Engineer: The target is bacterial 3-isopropylmalate dehydratase: MRDIAVDAVFVGSCTNGRIEDLRVVADILRGRKVAEGVQMLVVPGSMRVRAQAESEGLGQIFTAAGAQWRQAGCSMCLGMNPDQLSPGQRCASTSNRNFEGRQGKGGRTHLVSPAVAAATAVRGKLSSPADLNS

The starting nanobody, numbered sequentially, is: AVQLQASGGGFVQPGGSLRLSCAASGFHMMMGANGWFRQAPGKEREFVSYIFIDTHRQYYEDSVKGRFTISRDNSKNTVYLQMNSLRAEDTATYYCAAYDSLLDRSPTWQYWGQGTQVTVSS

This is the structural model for those sequences.
């Protein structure tokens, strides 16, 4: 069943937000808007990745779509990590420490590729890029 | 039923290479990922690598970056782990795993193979 609504979409982290990931997300978000009621955070993996993304105009694409374009290192802030979701919230995330061997919390975070994360942000529910063109 | 069959383990000298395979059956088109984990005796299971099914975007534990490569052949529903420059500390049972992003109940890897032994020794 693909009607799984999400409250938040999280792309990247201090360790996982590569320029290639950001390019994929920007390509999908270009000319589109994050769905009403969805909070989308985009976090570059490093200061170098952030500078490259800015030079390519990607940050502008993220903010124009309504996503929060963050500084590198913001994943250290409370509430900016998929593991810090409020009770009852559901997230689609390109990274989740639970998938790297840490103990998980119950079924609130769905691990997705950067492309699926972007499409999900636009539709407000778990979606693939193909779902945006139908 | 989903089954994951890992193979390709064996004995190899330090500096050698092995390629692990993990064939899945009963697992149909997914928004999800395949992963590799390893466990040495007396130690906790540790993350090695995962790959997204749709884009083949890969992630690696720092200790294996540059030495191991995860890949996937979607037509064969099989994930691979190419292990180069093997070291004694890579000795472990290697497990493959699968995660379906559309399952609305599990926060982590849902399906596991039985593992294949890799022994790196002189």
């Amino acid at each position: 069943m693909r009607d799984i609504a999400v409250d938040a979409v999280f792309v990247g982290s201090c360790t996982n937000g590569r320029i290639e990931d950001l390019r994929v997300v920007a390509d999908i978000l270009r000319g589109r808007k994050v769905a009403e009621g969805v909070q989308m955070l985009v976090v570059p993996g490093s200061m170098r990745v952030r500078a490259q993304a800015e030079s390519e105009g990607l940050g502008q694409i993220f903010t124009a779509a309504g996503a929060q374009w963050r500084q590198a290192g913001c994943s250290m802030c409370l509430g900016m990590n998929p593991d810090q979701l409020s009770p009852g919230q559901r997230c689609a995330s390109t990274s989740n420490r639970n998938f790297e061997g840490r103990q998980g919390k119950g079924g609130r975070t769905h691990l997705v590729s950067p492309a699926v994360a972007a499409a999900t942000a636009v539709r407000g529910k778990l979606s693939s890029p193909a779902d945006l063109n139908s | 039923a989903v089954q994951l069959q890992a193979s390709g383990g064996g004995f190899v000298q330090p500096g050698g290479s092995l390629r692990l395979s993990c064939a899945a059956s009963g697992f149909h088109m997914m928004m999800g990922a395949n992963g590799w984990f390893r466990q040495a005796p007396g130690k906790e299971r540790e993350f090695v690598s995962y790959i997204f099914i749709d884009t083949h975007r890969q992630y690696y534990e720092d200790s294996v970056k540059g030495r191991f490569t995860i890949s996937r052949d979607n037509s064969k529903n099989t994930v691979y782990l190419q292990m180069n420059s093997l070291r004694a500390e890579d000795t472990a049972t290697y497990y493959c795993a699968a995660y379906d992003s559309l399952l609305d109940r599990s926060p982590t890897w849902q399906y596991w193979g039985q593992g294949t032994q890799v022994t790196v020794s002189s």

Analyst: All structures and binding outcomes here are computed predictions, not measurements.

Engineer: What do the binder mutations Met31 to Leu, Phe52 to Lys and Thr108 to Ser together do to binding?

Analyst: Predicted binding becomes far weaker. In the parent, CDR1's Met31 rests against target Val116, CDR2's Phe52 covers target Leu111 through Ser113, and CDR3's Thr108 hydrogen-bonds to the target's Asn98 backbone. The mutant has no reliable pose. Lysine may suit that largely nonpolar patch poorly, but no mutation is isolated.

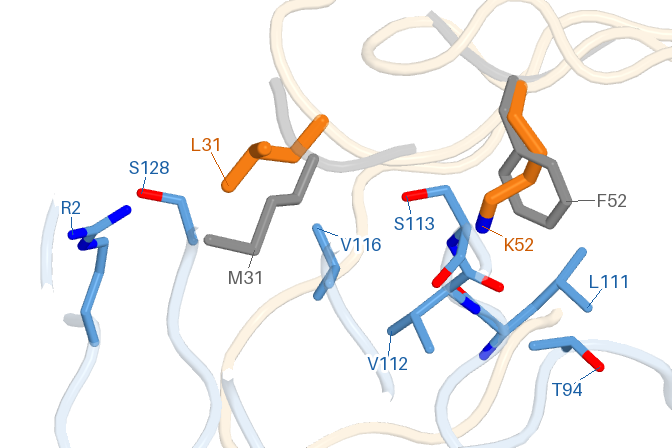
Phe52 to Lys and Met31 to Leu are overlaid on the parent's pose, with old side chains gray, new ones orange, and target residues, including Leu111 and Val116, blue. Each close-up shows one of several predicted models, with close polar atoms joined by dashes; the text follows the consensus of the predictions, so the two can differ.

Engineer: Does combining Arg57 to Glu, Asp104 to Tyr and Pro107 to Met raise binding?

Analyst: No, it lowers predicted binding. The parent's Arg57 and Asp104 form salt bridges with target Asp21 and Arg90 respectively, while its Pro107 touches target Gly106. Losing those pairings might matter, but the mutant's placement is too uncertain to tell.

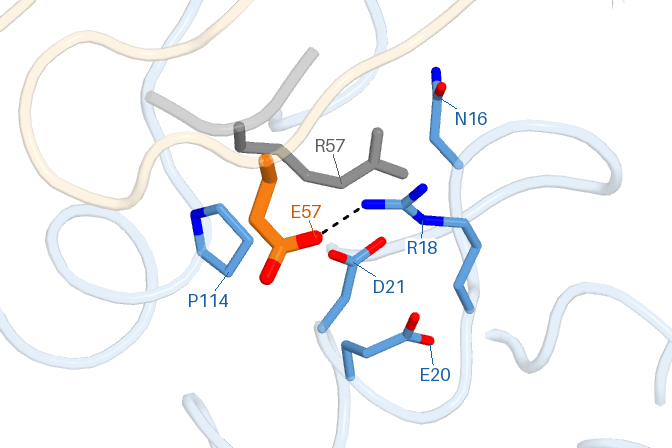
Arg57 to Glu is shown near target Arg18 and Asp21.

Engineer: Is binding stronger or weaker with Arg105 to Ala in CDR3?

Analyst: Neither; it is predicted to be about equal, so the parent stays. Arginine has no steady partner, and alanine only grazes target Arg90 and Arg108, suggesting this side chain contributes little.

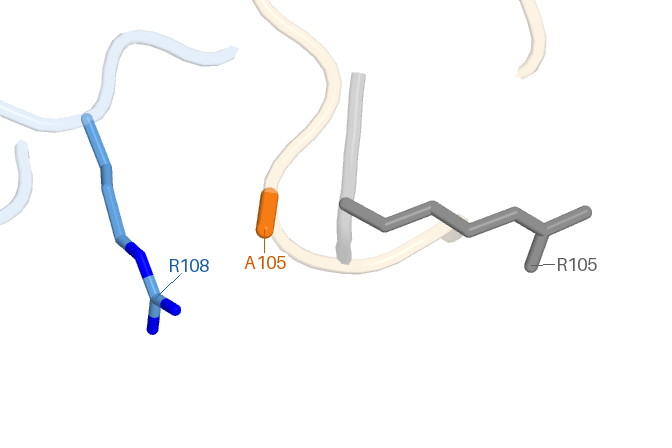
Arg105 to Ala is shown beside target Arg108.

Engineer: What consequence does Pro107 to Asn have?

Analyst: Predicted binding is essentially unchanged, and proline stays. Asparagine replaces packing against target Gly106 with hydrogen bonds to target Asn98 and Gly107, but binder Thr108 loses its bond to that same Asn98. The gains and losses may cancel.

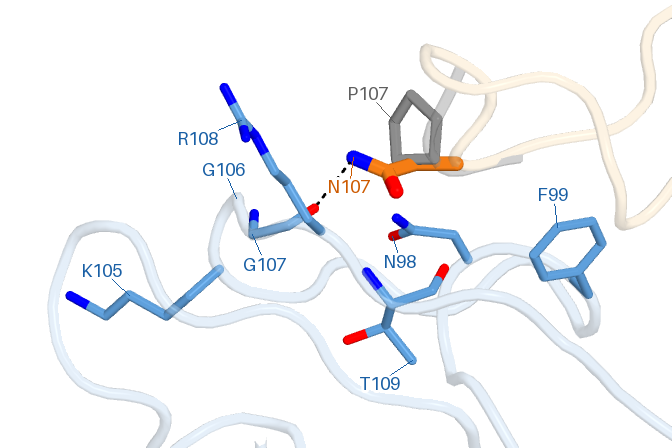
Pro107 to Asn appears with target Asn98, Gly106 and Gly107.

Engineer: Say whether Leu102 to Trp in CDR3 raises binding.

Analyst: It does in the prediction, and this mutant becomes the parent. Leucine touches target Leu126, whereas tryptophan also reaches Met1, Arg2, Val116 and Ser127. Its broad ring probably covers this patch better, although binder Met31 loses contact with target Val116 and Ser127.

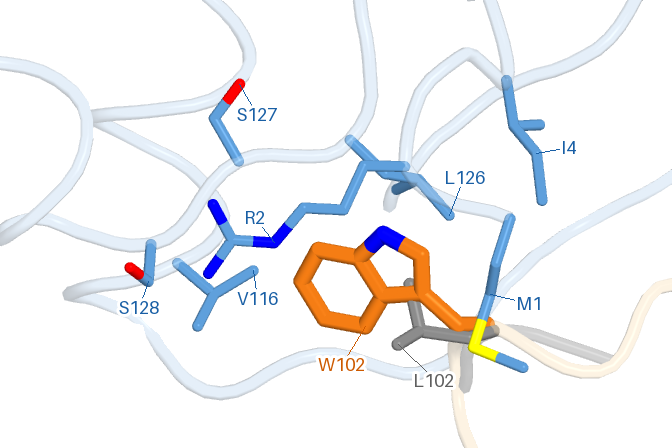
Leu102 to Trp is shown among target Met1, Val116, Leu126 and Ser127.

Engineer: Stronger or weaker with Arg105 to Tyr, Ser106 to Asp and Trp109 to Leu, all in CDR3?

Analyst: Weaker, as modelled. Binder Trp109 lies against target Phe99 and hydrogen-bonds to its backbone; leucine does neither, though binder Phe37 gains contact there. The other mutated positions lose only glancing contact with target Arg108, as binder Asp104 loses a salt bridge to it. Removing tryptophan is a plausible cause, but is not isolated.

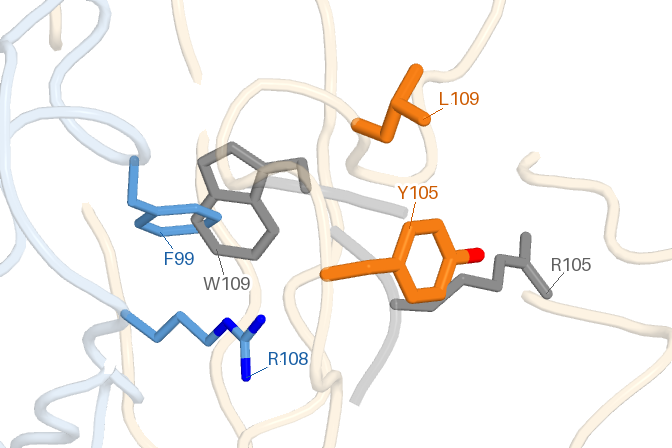
Arg105 to Tyr and Trp109 to Leu appear with target Phe99 and Arg108.

Engineer: How does Asp54 to Ser in CDR2 affect binding?

Analyst: Predicted binding becomes far weaker. Aspartate hydrogen-bonds to target Ser113, and the mutant cannot be placed confidently. Shorter, uncharged serine may be unable to replace the carboxylate as a partner for that hydroxyl.

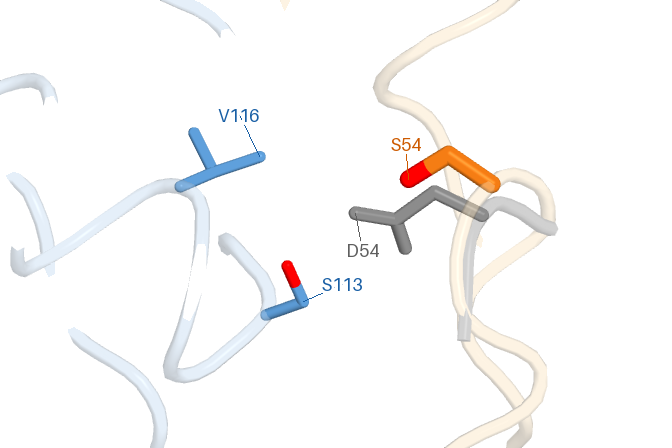
Asp54 to Ser is shown near target Ser113 and Val116.

Engineer: Does Arg57 to Ala in CDR2 raise binding?

Analyst: Yes, predicted binding rises, and alanine is carried forward. Arginine pairs with target Asp21 but sits near the positive target Arg18. Alanine instead nestles against target Pro114, which binder Phe52 now reaches too, and binder Lys65 no longer sits near Arg18. Less repulsion and closer packing may outweigh the lost salt bridge.

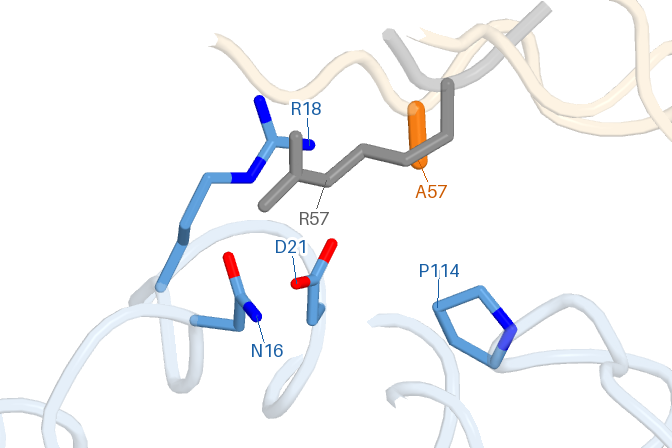
Arg57 to Ala appears with target Arg18, Asp21 and Pro114.

Engineer: Pick the word for binding with Trp102 to Arg: stronger or weaker?

Analyst: Weaker, by a large predicted margin, with no dependable pose. Tryptophan covers target Val116, Leu126 and Ser127. That mostly hydrophobic surface probably accommodates a charged group much less readily than leucine or tryptophan.

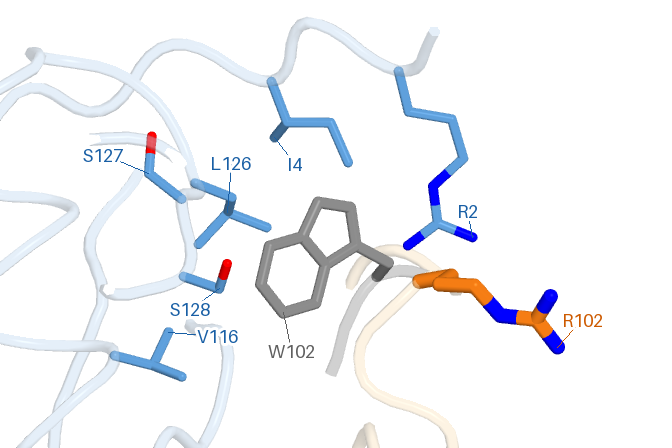
Trp102 to Arg is overlaid on the parent's pose near target Val116, Leu126 and Ser127.

Engineer: What follows from combining Ala57 to Arg, Trp102 to Leu and Thr108 to Ala?

Analyst: Computed binding becomes weaker. Arginine regains target Asp21 but again approaches target Arg18, leucine gives up target Val116 and Ser127, and alanine loses threonine's hydrogen bond to target Asn98. Undoing two favorable mutations could explain the drop, leaving the importance of binder Thr108 unclear.

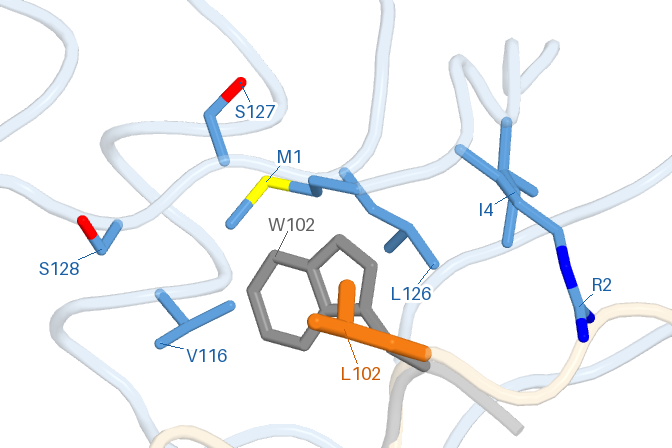
Trp102 to Leu is shown among target Met1, Val116 and Leu126.

Engineer: Say whether Tyr99 to Ser, Pro107 to Glu and Trp109 to Tyr together raise binding.

Analyst: They don't; predicted binding falls sharply, leaving no trustworthy pose. Binder Tyr99 contacts target Phe99 and Leu111, hydrogen-bonding to the latter's backbone. Binder Trp109 also engages target Phe99, which Pro107 merely brushes. Shrinking both CDR3 aromatics may undermine this patch, though the added charge could contribute.

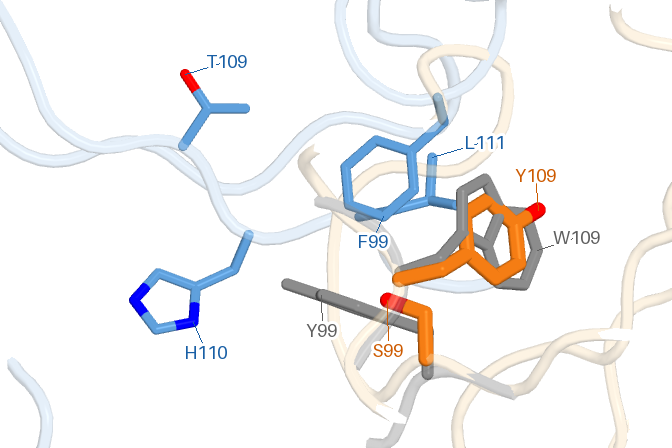
Tyr99 to Ser and Trp109 to Tyr are overlaid on the parent's pose beside target Phe99 and Leu111.

Engineer: Is binding stronger or weaker with Ser101 to Arg in CDR3?

Analyst: Weaker, by prediction. The backbone hydrogen bond to target His110 survives, but serine's bond to the target's Leu111 backbone disappears. Arginine leans on target Val116 and Leu126, while binder Trp102 loses target Val116 and Ser127, suggesting that the longer side chain crowds its neighbor.

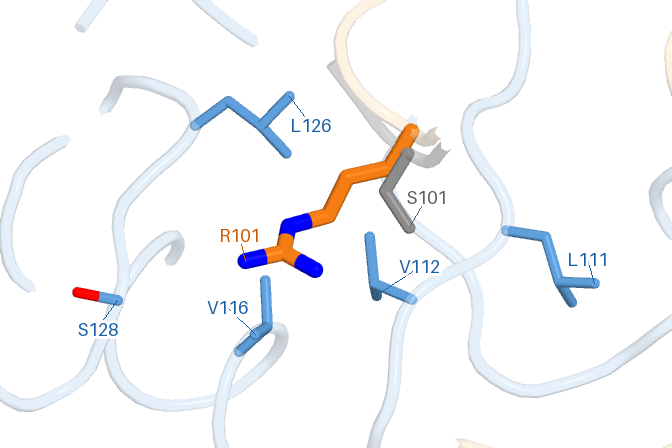
Ser101 to Arg appears with target Leu111, Val116 and Leu126.

Engineer: What does Phe52 to Pro do to binding?

Analyst: It becomes far weaker in the prediction, and the pose is uncertain. Phenylalanine spans target Leu111 through Pro114. Proline lacks that reach and may distort CDR2. The earlier mutant containing Lys52 also fits a need for a broad nonpolar side chain here.

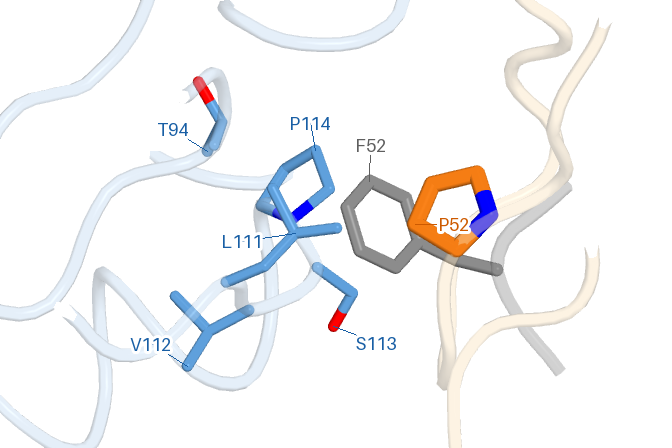
Phe52 to Pro is overlaid on the parent's pose near target Leu111 through Pro114.

Engineer: Do Tyr59 to Asn in CDR2, with Leu103 to Ile and Asp104 to Lys in CDR3, raise binding?

Analyst: They do, as modelled, making this the parent. Asn59 hydrogen-bonds to target Thr15, replacing tyrosine's contacts with target Asn16 and Asp21. Ile103, like leucine, scarcely meets the target. Lys104 gives up salt bridges to target Arg90 and Arg108, but touches target Ile4 and makes a backbone hydrogen bond with Arg90. This comparison alone cannot apportion credit.

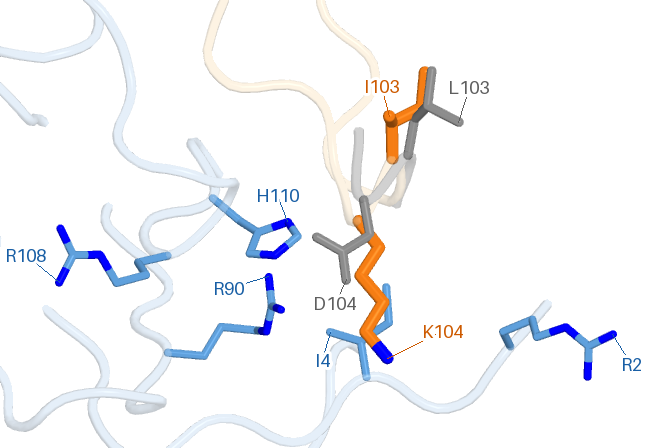
Asp104 to Lys and Leu103 to Ile appear with target Ile4, Arg90 and His110.

Engineer: Stronger or weaker with Asn59 to Tyr alone?

Analyst: Weaker in the prediction, so asparagine stays. Tyrosine recovers target Asn16 and Asp21 but loses the bond to target Thr15. This isolates a benefit of Asn59 in this parent, perhaps because a compact amide fits that polar loop better.

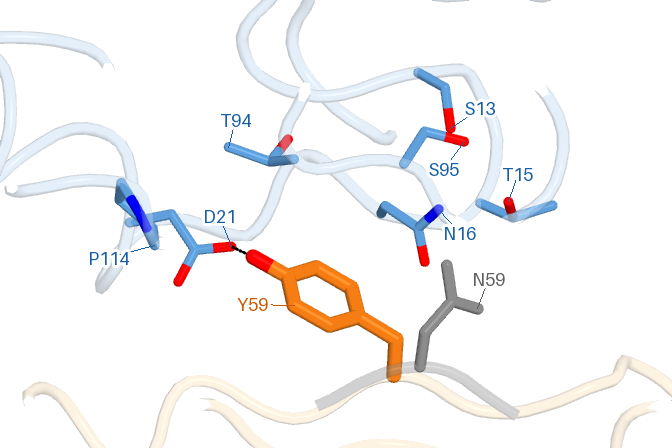
Asn59 to Tyr is shown near target Thr15, Asn16 and Asp21.

Engineer: Which design ranks best overall?

Analyst: The one carrying Ala57, Asn59, Trp102, Ile103 and Lys104. Its predicted binding is far stronger than the start's, with moderate confidence in the interface: AVQLQASGGGFVQPGGSLRLSCAASGFHMMMGANGWFRQAPGKEREFVSYIFIDTHAQNYEDSVKGRFTISRDNSKNTVYLQMNSLRAEDTATYYCAAYDSWIKRSPTWQYWGQGTQVTVSS

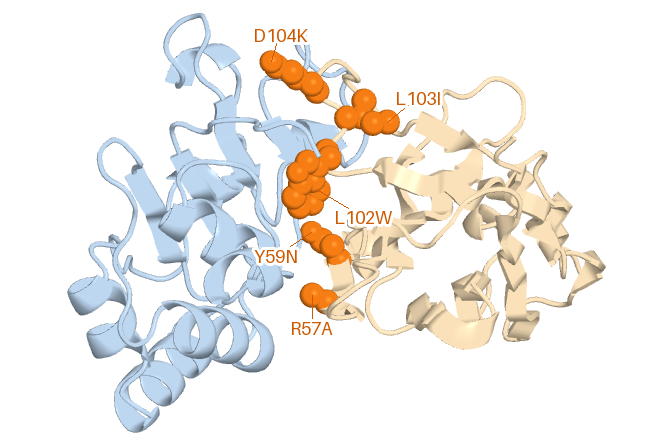
The final complex shows the target pale blue and the binder pale orange, with side chains differing from the start as orange spheres.

Engineer: What does this target want from a binder?

Analyst: The predictions favor aromatic side chains over its nonpolar patches: binder Phe52 across target Leu111 through Pro114, and binder Trp102 over target Val116 and Leu126. Binder Tyr99 and Trp109, both against target Leu111 in the best design, also look valuable, though that evidence comes from combined mutations.

Around these, they favor compact hydrogen-bonding residues, with binder Asp54, Asn59 and Ser101 meeting target Ser113, Thr15 and the Leu111 backbone respectively, plus a small neutral residue at binder position 57. They disfavor removing the binder's ring at 52, shortening Asp54 to serine, placing tyrosine at 59, and putting arginine at 57, 101 or 102.